# Side-chain changes in a minibinder against a plant E2 ubiquitin-conjugating enzyme

The starting design was a 69-residue minibinder that laid two helices against its target, an E2 ubiquitin-conjugating enzyme from land plants. All structures and effects on binding were computed, not measured.

Target sequence: MTSSSATTRKALSKIACNRLQKELVEWQVNPPTGFKHKVTDNLQRWVIEVIGAPGTLYANETYQLQVDFPEHYPMEAPQVIFLHPAPLHPHIYSNGHICLDILYDSWSPAMTVSSVCISILSMLSSSPAKQRPEDNDRYVKNCRNGRSPKETRWWFHDDKV

Starting binder sequence: SDEEDEELLRQAERGMRLAEAGKRRAIRRYRRQPKSGRIERRFERFMRDDDEAYEELEELRRELLRRLQ

Computed backbone of the complex, before any changes:
């Protein structure tokens, strides 16, 4: 089935547009601490600068998140990744993908870009170590190879070895 | 079209269920965390946003049901 998701090619629903306009105003008036929304011409893709919190392993470091909105946002989660270079963290892959449940199975329409960003910064701030996930090379290789869904599924199911 | 509205209705109803489940998860997580000002502000913000999202989806659902009659 496909592909999901070349999200920047699907038009946003009216509801997604209304919600994003509301969120954009909130970011202009009251941005969450530690984040800067970088102005772009593409309203379906936000780039957000993330500043590592003082007193953490990421203090004085700055990273960028890219947020791509699906047609039916906020009923579907946005795609959120770190742009290169991604921070070293046990739940952040070297290709920028983020293993955080609210981006996937635990998404709620209650969540906003701001609340997602705060959760990501909380995840960074709580890390005891700068390291990649144990399956980083396998995961990233599967993403590059575009393997069939069946082969990709077998790989993930068997990685407990 | 009616097909688009029916899909959007399904998405709205799914979103309402996700908001309810998210609220339950947030409450359980909050009860188990050491309390700090940051944790409490984040919980309160989520609860407000959850109520707002549920209300928006509920209104969308009502409008779609009217259009589909």
């Amino acid at each position: 089935m496909t592909s999901s998701s070349a999200t920047t090619r699907k038009a946003l629903s009216k509801i997604a547009c209304n919600r994003l306009q509301k969120e954009l105003v909130e970011w202009q008036v009251n941005p969450p601490t530690g984040f800067k929304h970088k102005v772009t011409d593409n309203l379906q893709r936000w780039v957000i600068e993330v500043i590592g919190a003082p007193g953490t392993l990421y203090a004085n470091e700055t990273y960028q998140l890219q947020v791509d909105f699906p047609e039916h946002y906020p009923m579907e989660a946005p795609q959120v990744i770190f742009l290169h270079p991604a921070p070293l963290h046990p739940h952040i892959y070297s290709n920028g993908h983020i293993c955080l449940d609210i981006l996937y199975d635990s998404w709620s329409p209650a969540m906003t870009v701001s609340s997602v960003c705060i959760s990501i910064l909380s995840m960074l701030s709580s890390s005891p170590a700068k390291q990649r996930p144990e399956d980083n090379d396998r995961y990233v290789k599967n993403c590059r190879n575009g393997r069939s869904p069946k082969e990709t599924r077998w790989w993930f199911h068997d990685d407990k070895v | 079209s009616d097909e688009e509205d029916e899909e959007l209705l399904r998405q709205a109803e799914r979103g309402m269920r996700l908001a309810e489940a998210g609220k339950r998860r947030a409450i359980r997580r909050y009860r188990r965390q050491p309390k700090s000002g940051r944790i409490e502000r984040r919980f309160e913000r989520f609860m407000r946003d959850d109520d707002e999202a549920y209300e928006e989806l509920e209104e969308l659902r009502r409008e779609l049901l009217r259009r589909l009659q």

On the binder's first helix, Gln11 and Leu18 rested on target Met75 and Pro109, respectively, while Arg14 and Arg25 hydrogen-bonded to the backbone of target Met75 and Ser106. The second helix placed Phe46, Asp50, Ala53, Leu57 and Leu60 along target Met111, Ala110, Pro109, Met75 and Ile15, and its Glu52 formed a salt bridge with target Lys22. Each step altered the running best binder, initially this design, and was compared with it.

## Glutamate in place of Asp49

With glutamate in place of Asp49, predicted binding went down sharply. The aspartate, on the second helix, had only grazed target Ala110 and Thr112, and the variant could not be placed reliably. Glutamate keeps the charge and adds one methylene group; the sparse contacts did not explain so large an effect.

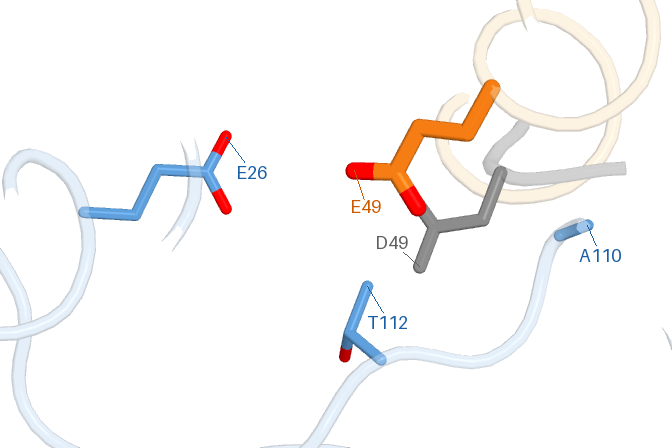
Glutamate in place of Asp49 near target Glu26, Ala110 and Thr112, with the old side chain gray, the new one orange and target residues blue. Dashes in these pictures mark polar contacts in a single prediction; the description keeps to bonds found in a majority of the models.

## Phenylalanine in place of Leu8, methionine in place of Leu60

Phenylalanine at 8 and methionine at 60 lowered predicted binding relative to the running best. Leu8 had brushed target Ile15, His72 and Met75, while Leu60 had packed against Ile15 and Met75. The variant's position was uncertain. Both replacements were hydrophobic, so shape may have mattered, although neither was tested alone.

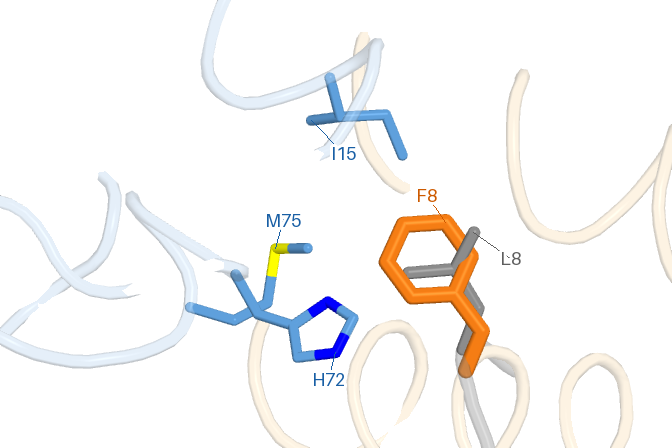
Phenylalanine in place of Leu8 beside target Ile15, His72 and Met75.

## Asparagine in place of Gln11, methionine in place of Arg14

With asparagine at 11 and methionine at 14 included, the binder was expected to underperform the running best. Both original residues had engaged target Met75, and no dependable pose emerged without them. Asparagine has less reach than glutamine, and methionine lacks arginine's hydrogen-bond donors; either could have contributed.

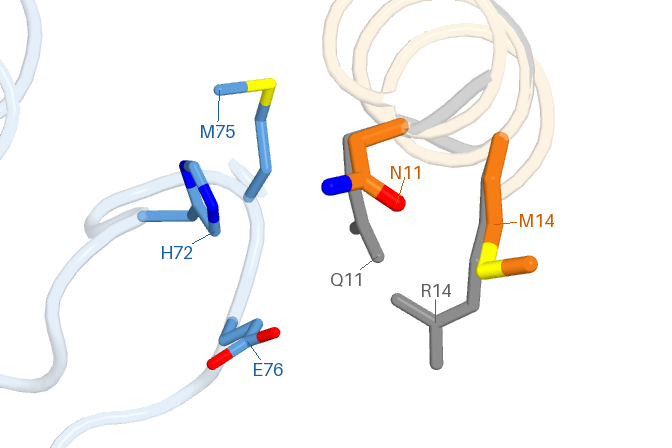
Asparagine in place of Gln11 and methionine in place of Arg14, overlaid on the earlier pose near target His72, Met75 and Glu76.

## Glutamate in place of Arg14, isoleucine in place of Phe46

Glutamate at 14 with isoleucine at 46 was a large predicted loss for binding. The arginine's bond to the target Met75 backbone and the ring's packing on target Ala110 and Met111 gave way to an unresolved interface. A negative charge near target Glu76, a smaller hydrophobic surface at 46, or both may have been responsible.

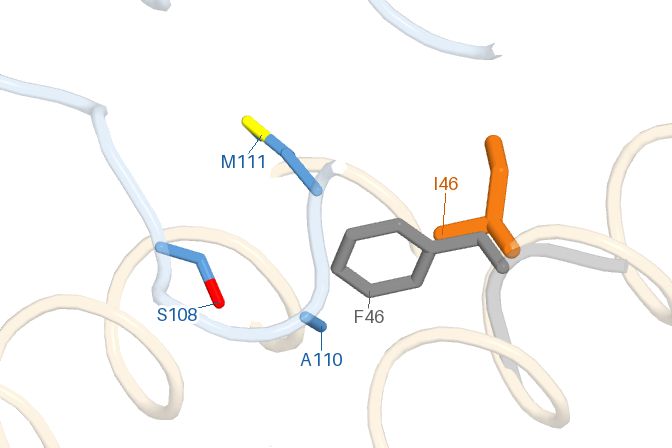
Isoleucine in place of Phe46, overlaid on the earlier pose near target Ser108, Ala110 and Met111.

## Valine in place of Leu57

In predicted binding, the variant with valine in place of Leu57 was severely impaired. The leucine had spanned target Met75 and Pro109, whereas the variant found no well-defined position. Valine is shorter and less suited to helices, and possibly supported this hydrophobic patch poorly.

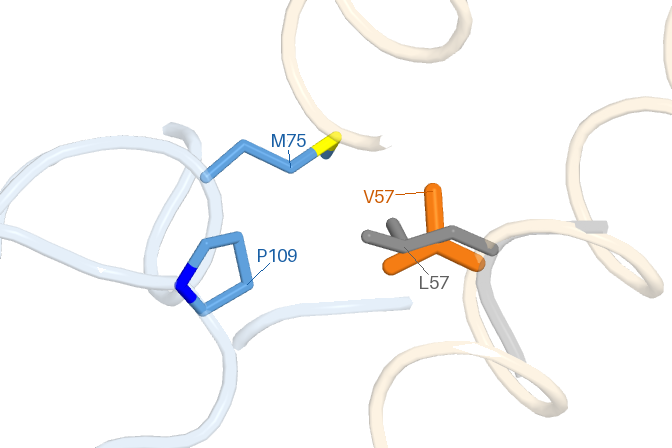
Valine in place of Leu57, overlaid on the earlier pose near target Met75 and Pro109.

## Valine in place of Phe46, glutamate in place of Asp49

Under valine at 46 and glutamate at 49, modelled binding went down. Both positions had faced target Ala110, and the new arrangement was uncertain. The decline was milder than with glutamate at 49 alone, so it could not be attributed to losing the aromatic ring.

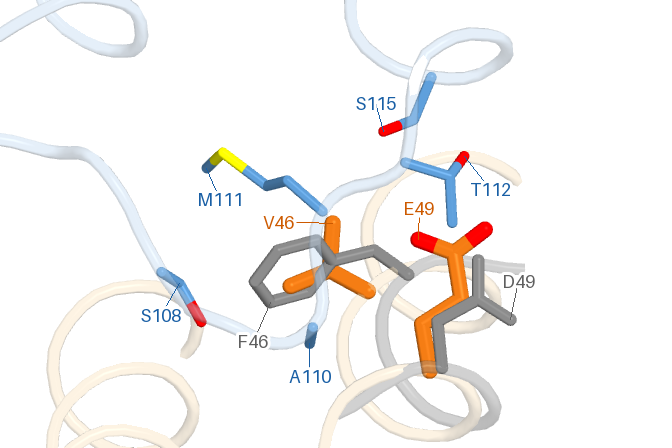
Valine in place of Phe46 and glutamate in place of Asp49 near target Ala110, Met111 and Thr112.

## Methionine in place of Arg29, histidine in place of Glu52

Methionine at 29 and histidine at 52 left predicted binding below the running best. Arg29, on the first helix, had no stable target partner, but Glu52 had paired with target Lys22. The variant lacked a reliable pose. Histidine cannot supply that negative charge, a plausible cause that the paired change did not isolate.

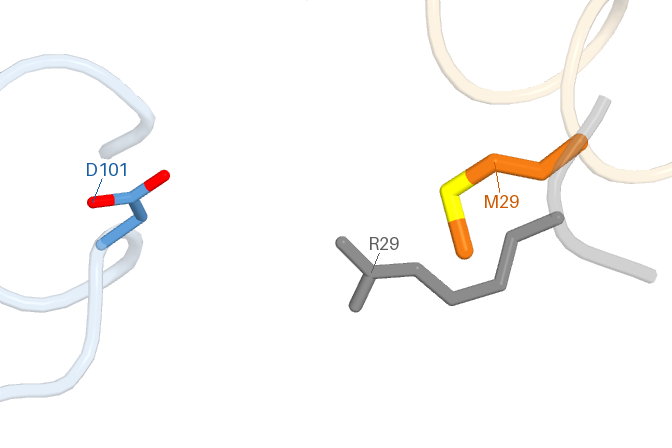
Methionine in place of Arg29 near target Asp101.

## Tyrosine in place of Leu8, histidine in place of Phe46

A binder carrying tyrosine at 8 and histidine at 46 was expected to fall far short of the running best, and its placement was unclear. The changes put a bulkier group near target Ile15 and a more polar ring near target Ala110 and Met111. Either might have fitted these nonpolar surfaces poorly.

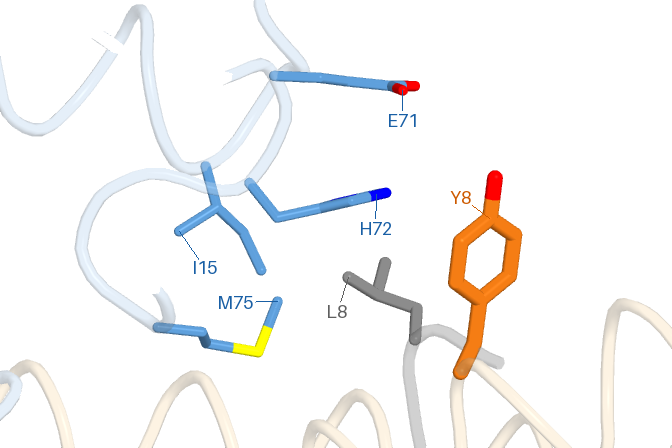
Tyrosine in place of Leu8 near target Ile15, Glu71, His72 and Met75.

## Lysine in place of Arg25

Lysine in place of Arg25 was a predicted loss for binding. The arginine had lain against target Ser106 and bonded to its backbone; the lysine variant had no settled pose. Since the charge was preserved, arginine's reach and flat, multi-donor guanidinium group probably mattered.

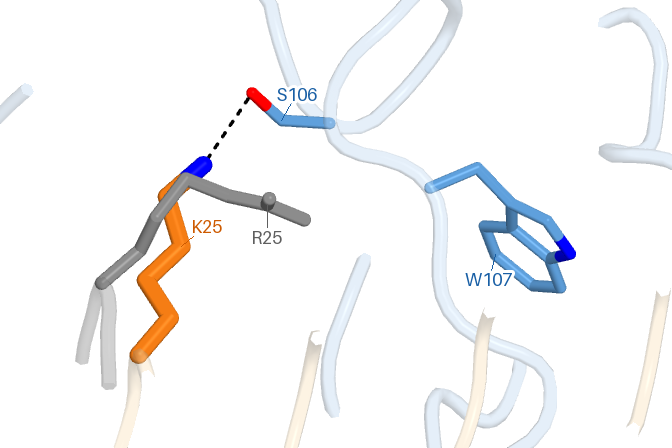
Lysine in place of Arg25 beside target Ser106 and Trp107.

## Tryptophan in place of Arg14

As modelled, binding of the variant with tryptophan in place of Arg14 was greatly improved. The backbone hydrogen bond to target Met75 was exchanged for packing across target His72, Met75 and Glu76, suggesting that this loop suited a broad ring.

Elsewhere, binder Leu8 gained packing on target Lys14, Leu18 on target Met75, and Arg25 bonded to the target Trp107 backbone. Binder Ala53 and Leu57 lost their packing on the target. This variant became the running best.

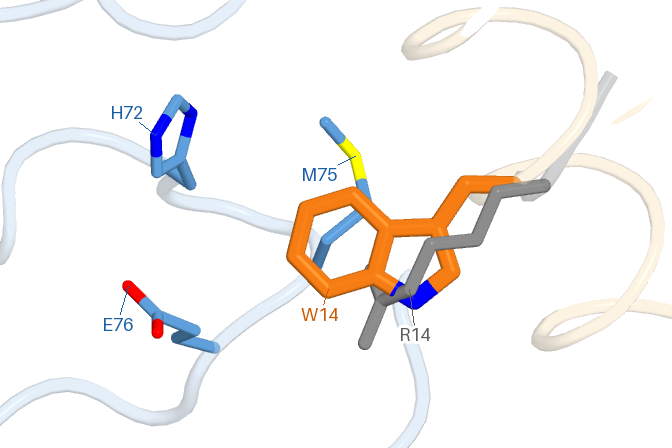
Tryptophan in place of Arg14 against target His72, Met75 and Glu76, with the old binder overlaid on the new pose.

## Phenylalanine in place of both Ala12 and Trp14

With phenylalanine at both 12 and 14, predicted binding dropped steeply, and the pose became uncertain. Ala12 had only skimmed target Ile15, while Trp14 had covered the target loop around Met75. Crowding at 12 or a smaller ring at 14 could each have explained the result.

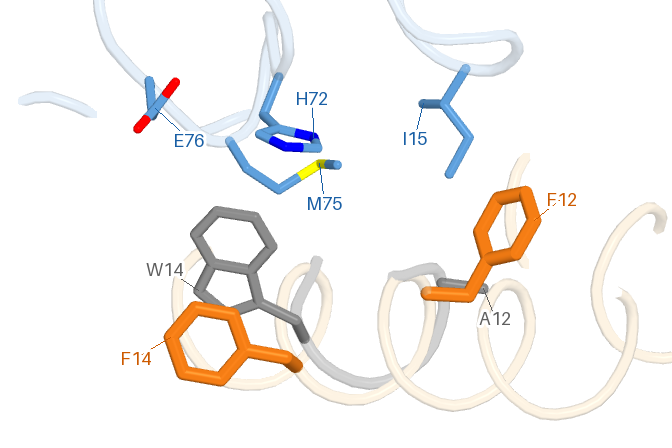
Phenylalanine in place of Ala12 and Trp14, overlaid on the earlier pose near target Ile15, His72, Met75 and Glu76.

## Threonine in place of Ala12

Threonine in place of Ala12 put computed binding far below the running best. No trustworthy pose remained, although the alanine had made little contact with target Ile15. A side chain branching close to the backbone may have needed too much room or strained the first helix.

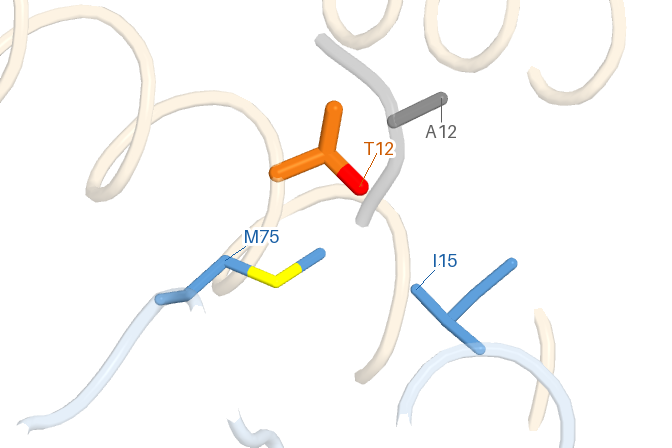
Threonine in place of Ala12 near target Ile15 and Met75.

## Valine in place of Ala12

With valine in place of Ala12, the binder was expected to underperform the running best by a wide margin. Valine only brushed target Ile15 and Met75. Binder Leu57 regained target Pro109, but Trp14 lost its packing on target His72 and Met75, and Leu8 lost target Lys14. Polar and nonpolar replacements had thus fared alike, suggesting that added bulk at 12 unseated the helix.

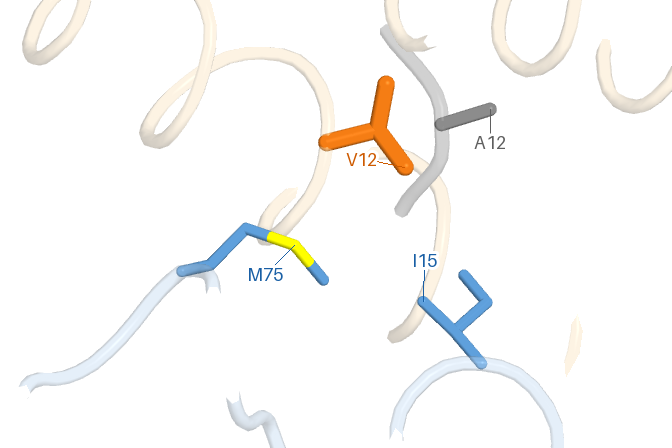
Valine in place of Ala12 near target Ile15 and Met75.

## Glutamate in place of Ala21, phenylalanine in place of Arg42

Glutamate at 21 with phenylalanine at 42 was a predicted gain for binding. Position 21, on the first helix, had no lasting target contact before or after. Arg42, on the second, had also lacked one, but phenylalanine packed against target Ser119. This added surface may have helped, although the changes were not separated. Both were carried forward.

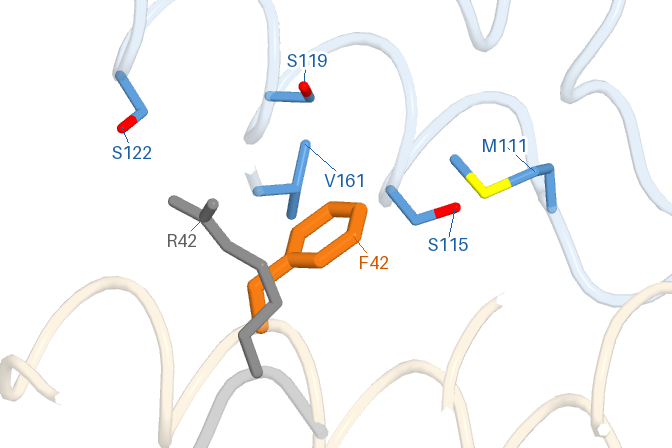
Phenylalanine in place of Arg42 near target Met111, Ser115 and Ser119.

## Glutamate in place of Trp14, arginine in place of Gln33

In predicted binding, the variant with glutamate at 14 and arginine at 33 was heavily impaired, with no clear pose. Trp14 had covered target His72, Met75 and Glu76, and Gln33, in the binder's connecting loop, had rested on target Val161. Exchanging the ring for an acid near Glu76 was a likely cause, though the loop change could have contributed.

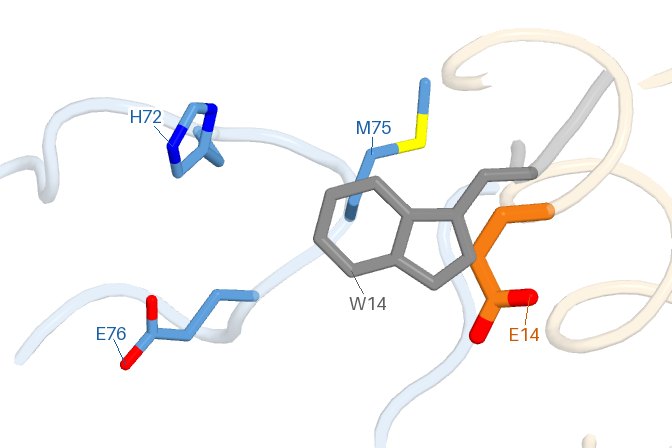
Glutamate in place of Trp14 near target His72, Met75 and Glu76.

## Leucine in place of both Ala19 and Ala53

With leucine at both 19 and 53, predicted binding went up. The alanines, one on each helix, had made only glancing contact around target Pro109. Leu19 now packed on target Pro109 and Ala110, and Leu53 on Pro109, although binder Leu8 lost target Lys14 and Phe42 lost target Ser119. The larger side chains apparently filled space around the proline. Both were kept, their separate contributions unknown.

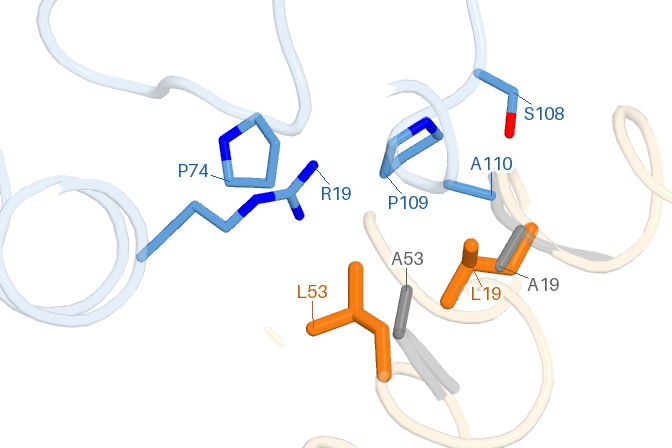
Leucine in place of Ala19 and Ala53 around target Ser108, Pro109 and Ala110.

## Proline in place of Arg45

Proline in place of Arg45 took modelled binding far below the running best. The arginine's salt bridge with target Glu26 disappeared, and proline made no persistent contact. Binder Phe42 also shifted from target Ser115 to Ser119. Lacking a backbone amide hydrogen, proline may additionally have distorted the second helix.

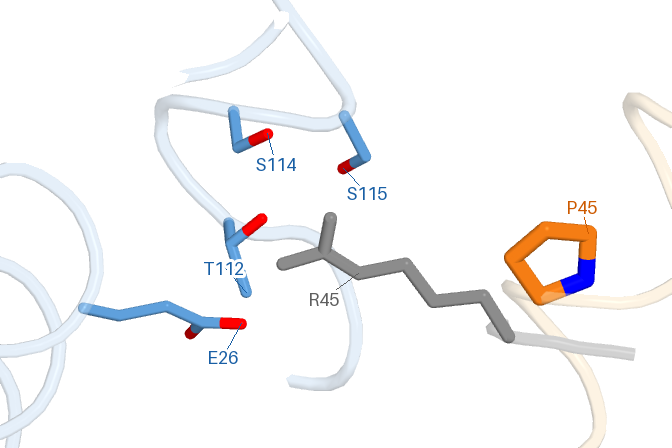
Proline in place of Arg45 near target Glu26, Thr112, Ser114 and Ser115.

## The best design and the target's preferences

The best design carried Trp14, Leu19, Glu21, Phe42 and Leu53. It had a confidently modelled interface and was predicted to bind far better than the start.

Final binder sequence: SDEEDEELLRQAEWGMRLLEEGKRRAIRRYRRQPKSGRIERFFERFMRDDDELYEELEELRRELLRRLQ

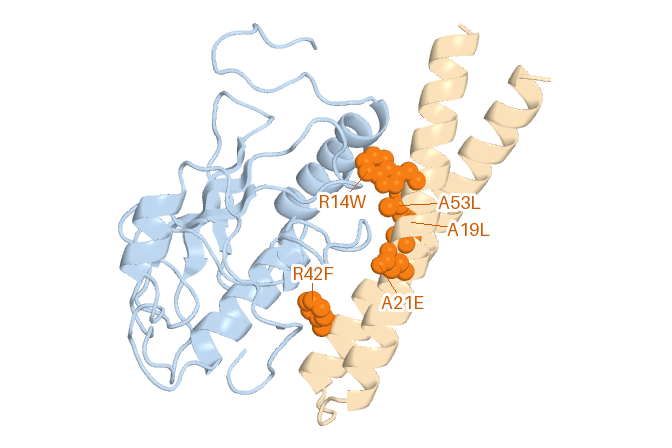
The final complex, with the target pale blue, the binder pale orange and side chains differing from the start as orange spheres.

The predictions favored broad hydrophobic coverage of the target's loops. Binder Trp14, the only isolated change that helped, lay across target His72, Met75 and Glu76. Leucines at 18, 19 and 53 surrounded target Pro109, Phe46 covered target Ser108, Ala110 and Met111, and Phe42 met target Ser115, Ile118, Trp155 and Phe156.

Around this core, the favored design used arginine at 25 to bond to the backbone of target Ser106 and Trp107. Binder Arg29, Arg45 and Glu52 paired with target Asp101, Glu26 and Lys22, respectively, although Arg29 and Arg32 also lay near the like charge of target Arg153.

The predictions argued against enlarging binder Ala12, placing proline at 45, and even the conservative exchanges of lysine at 25, glutamate at 49 and, in the starting design, valine at 57. Aromatic residues at 8, acid at 14 and replacements of Phe46 were also disfavored, though only in combination with other changes.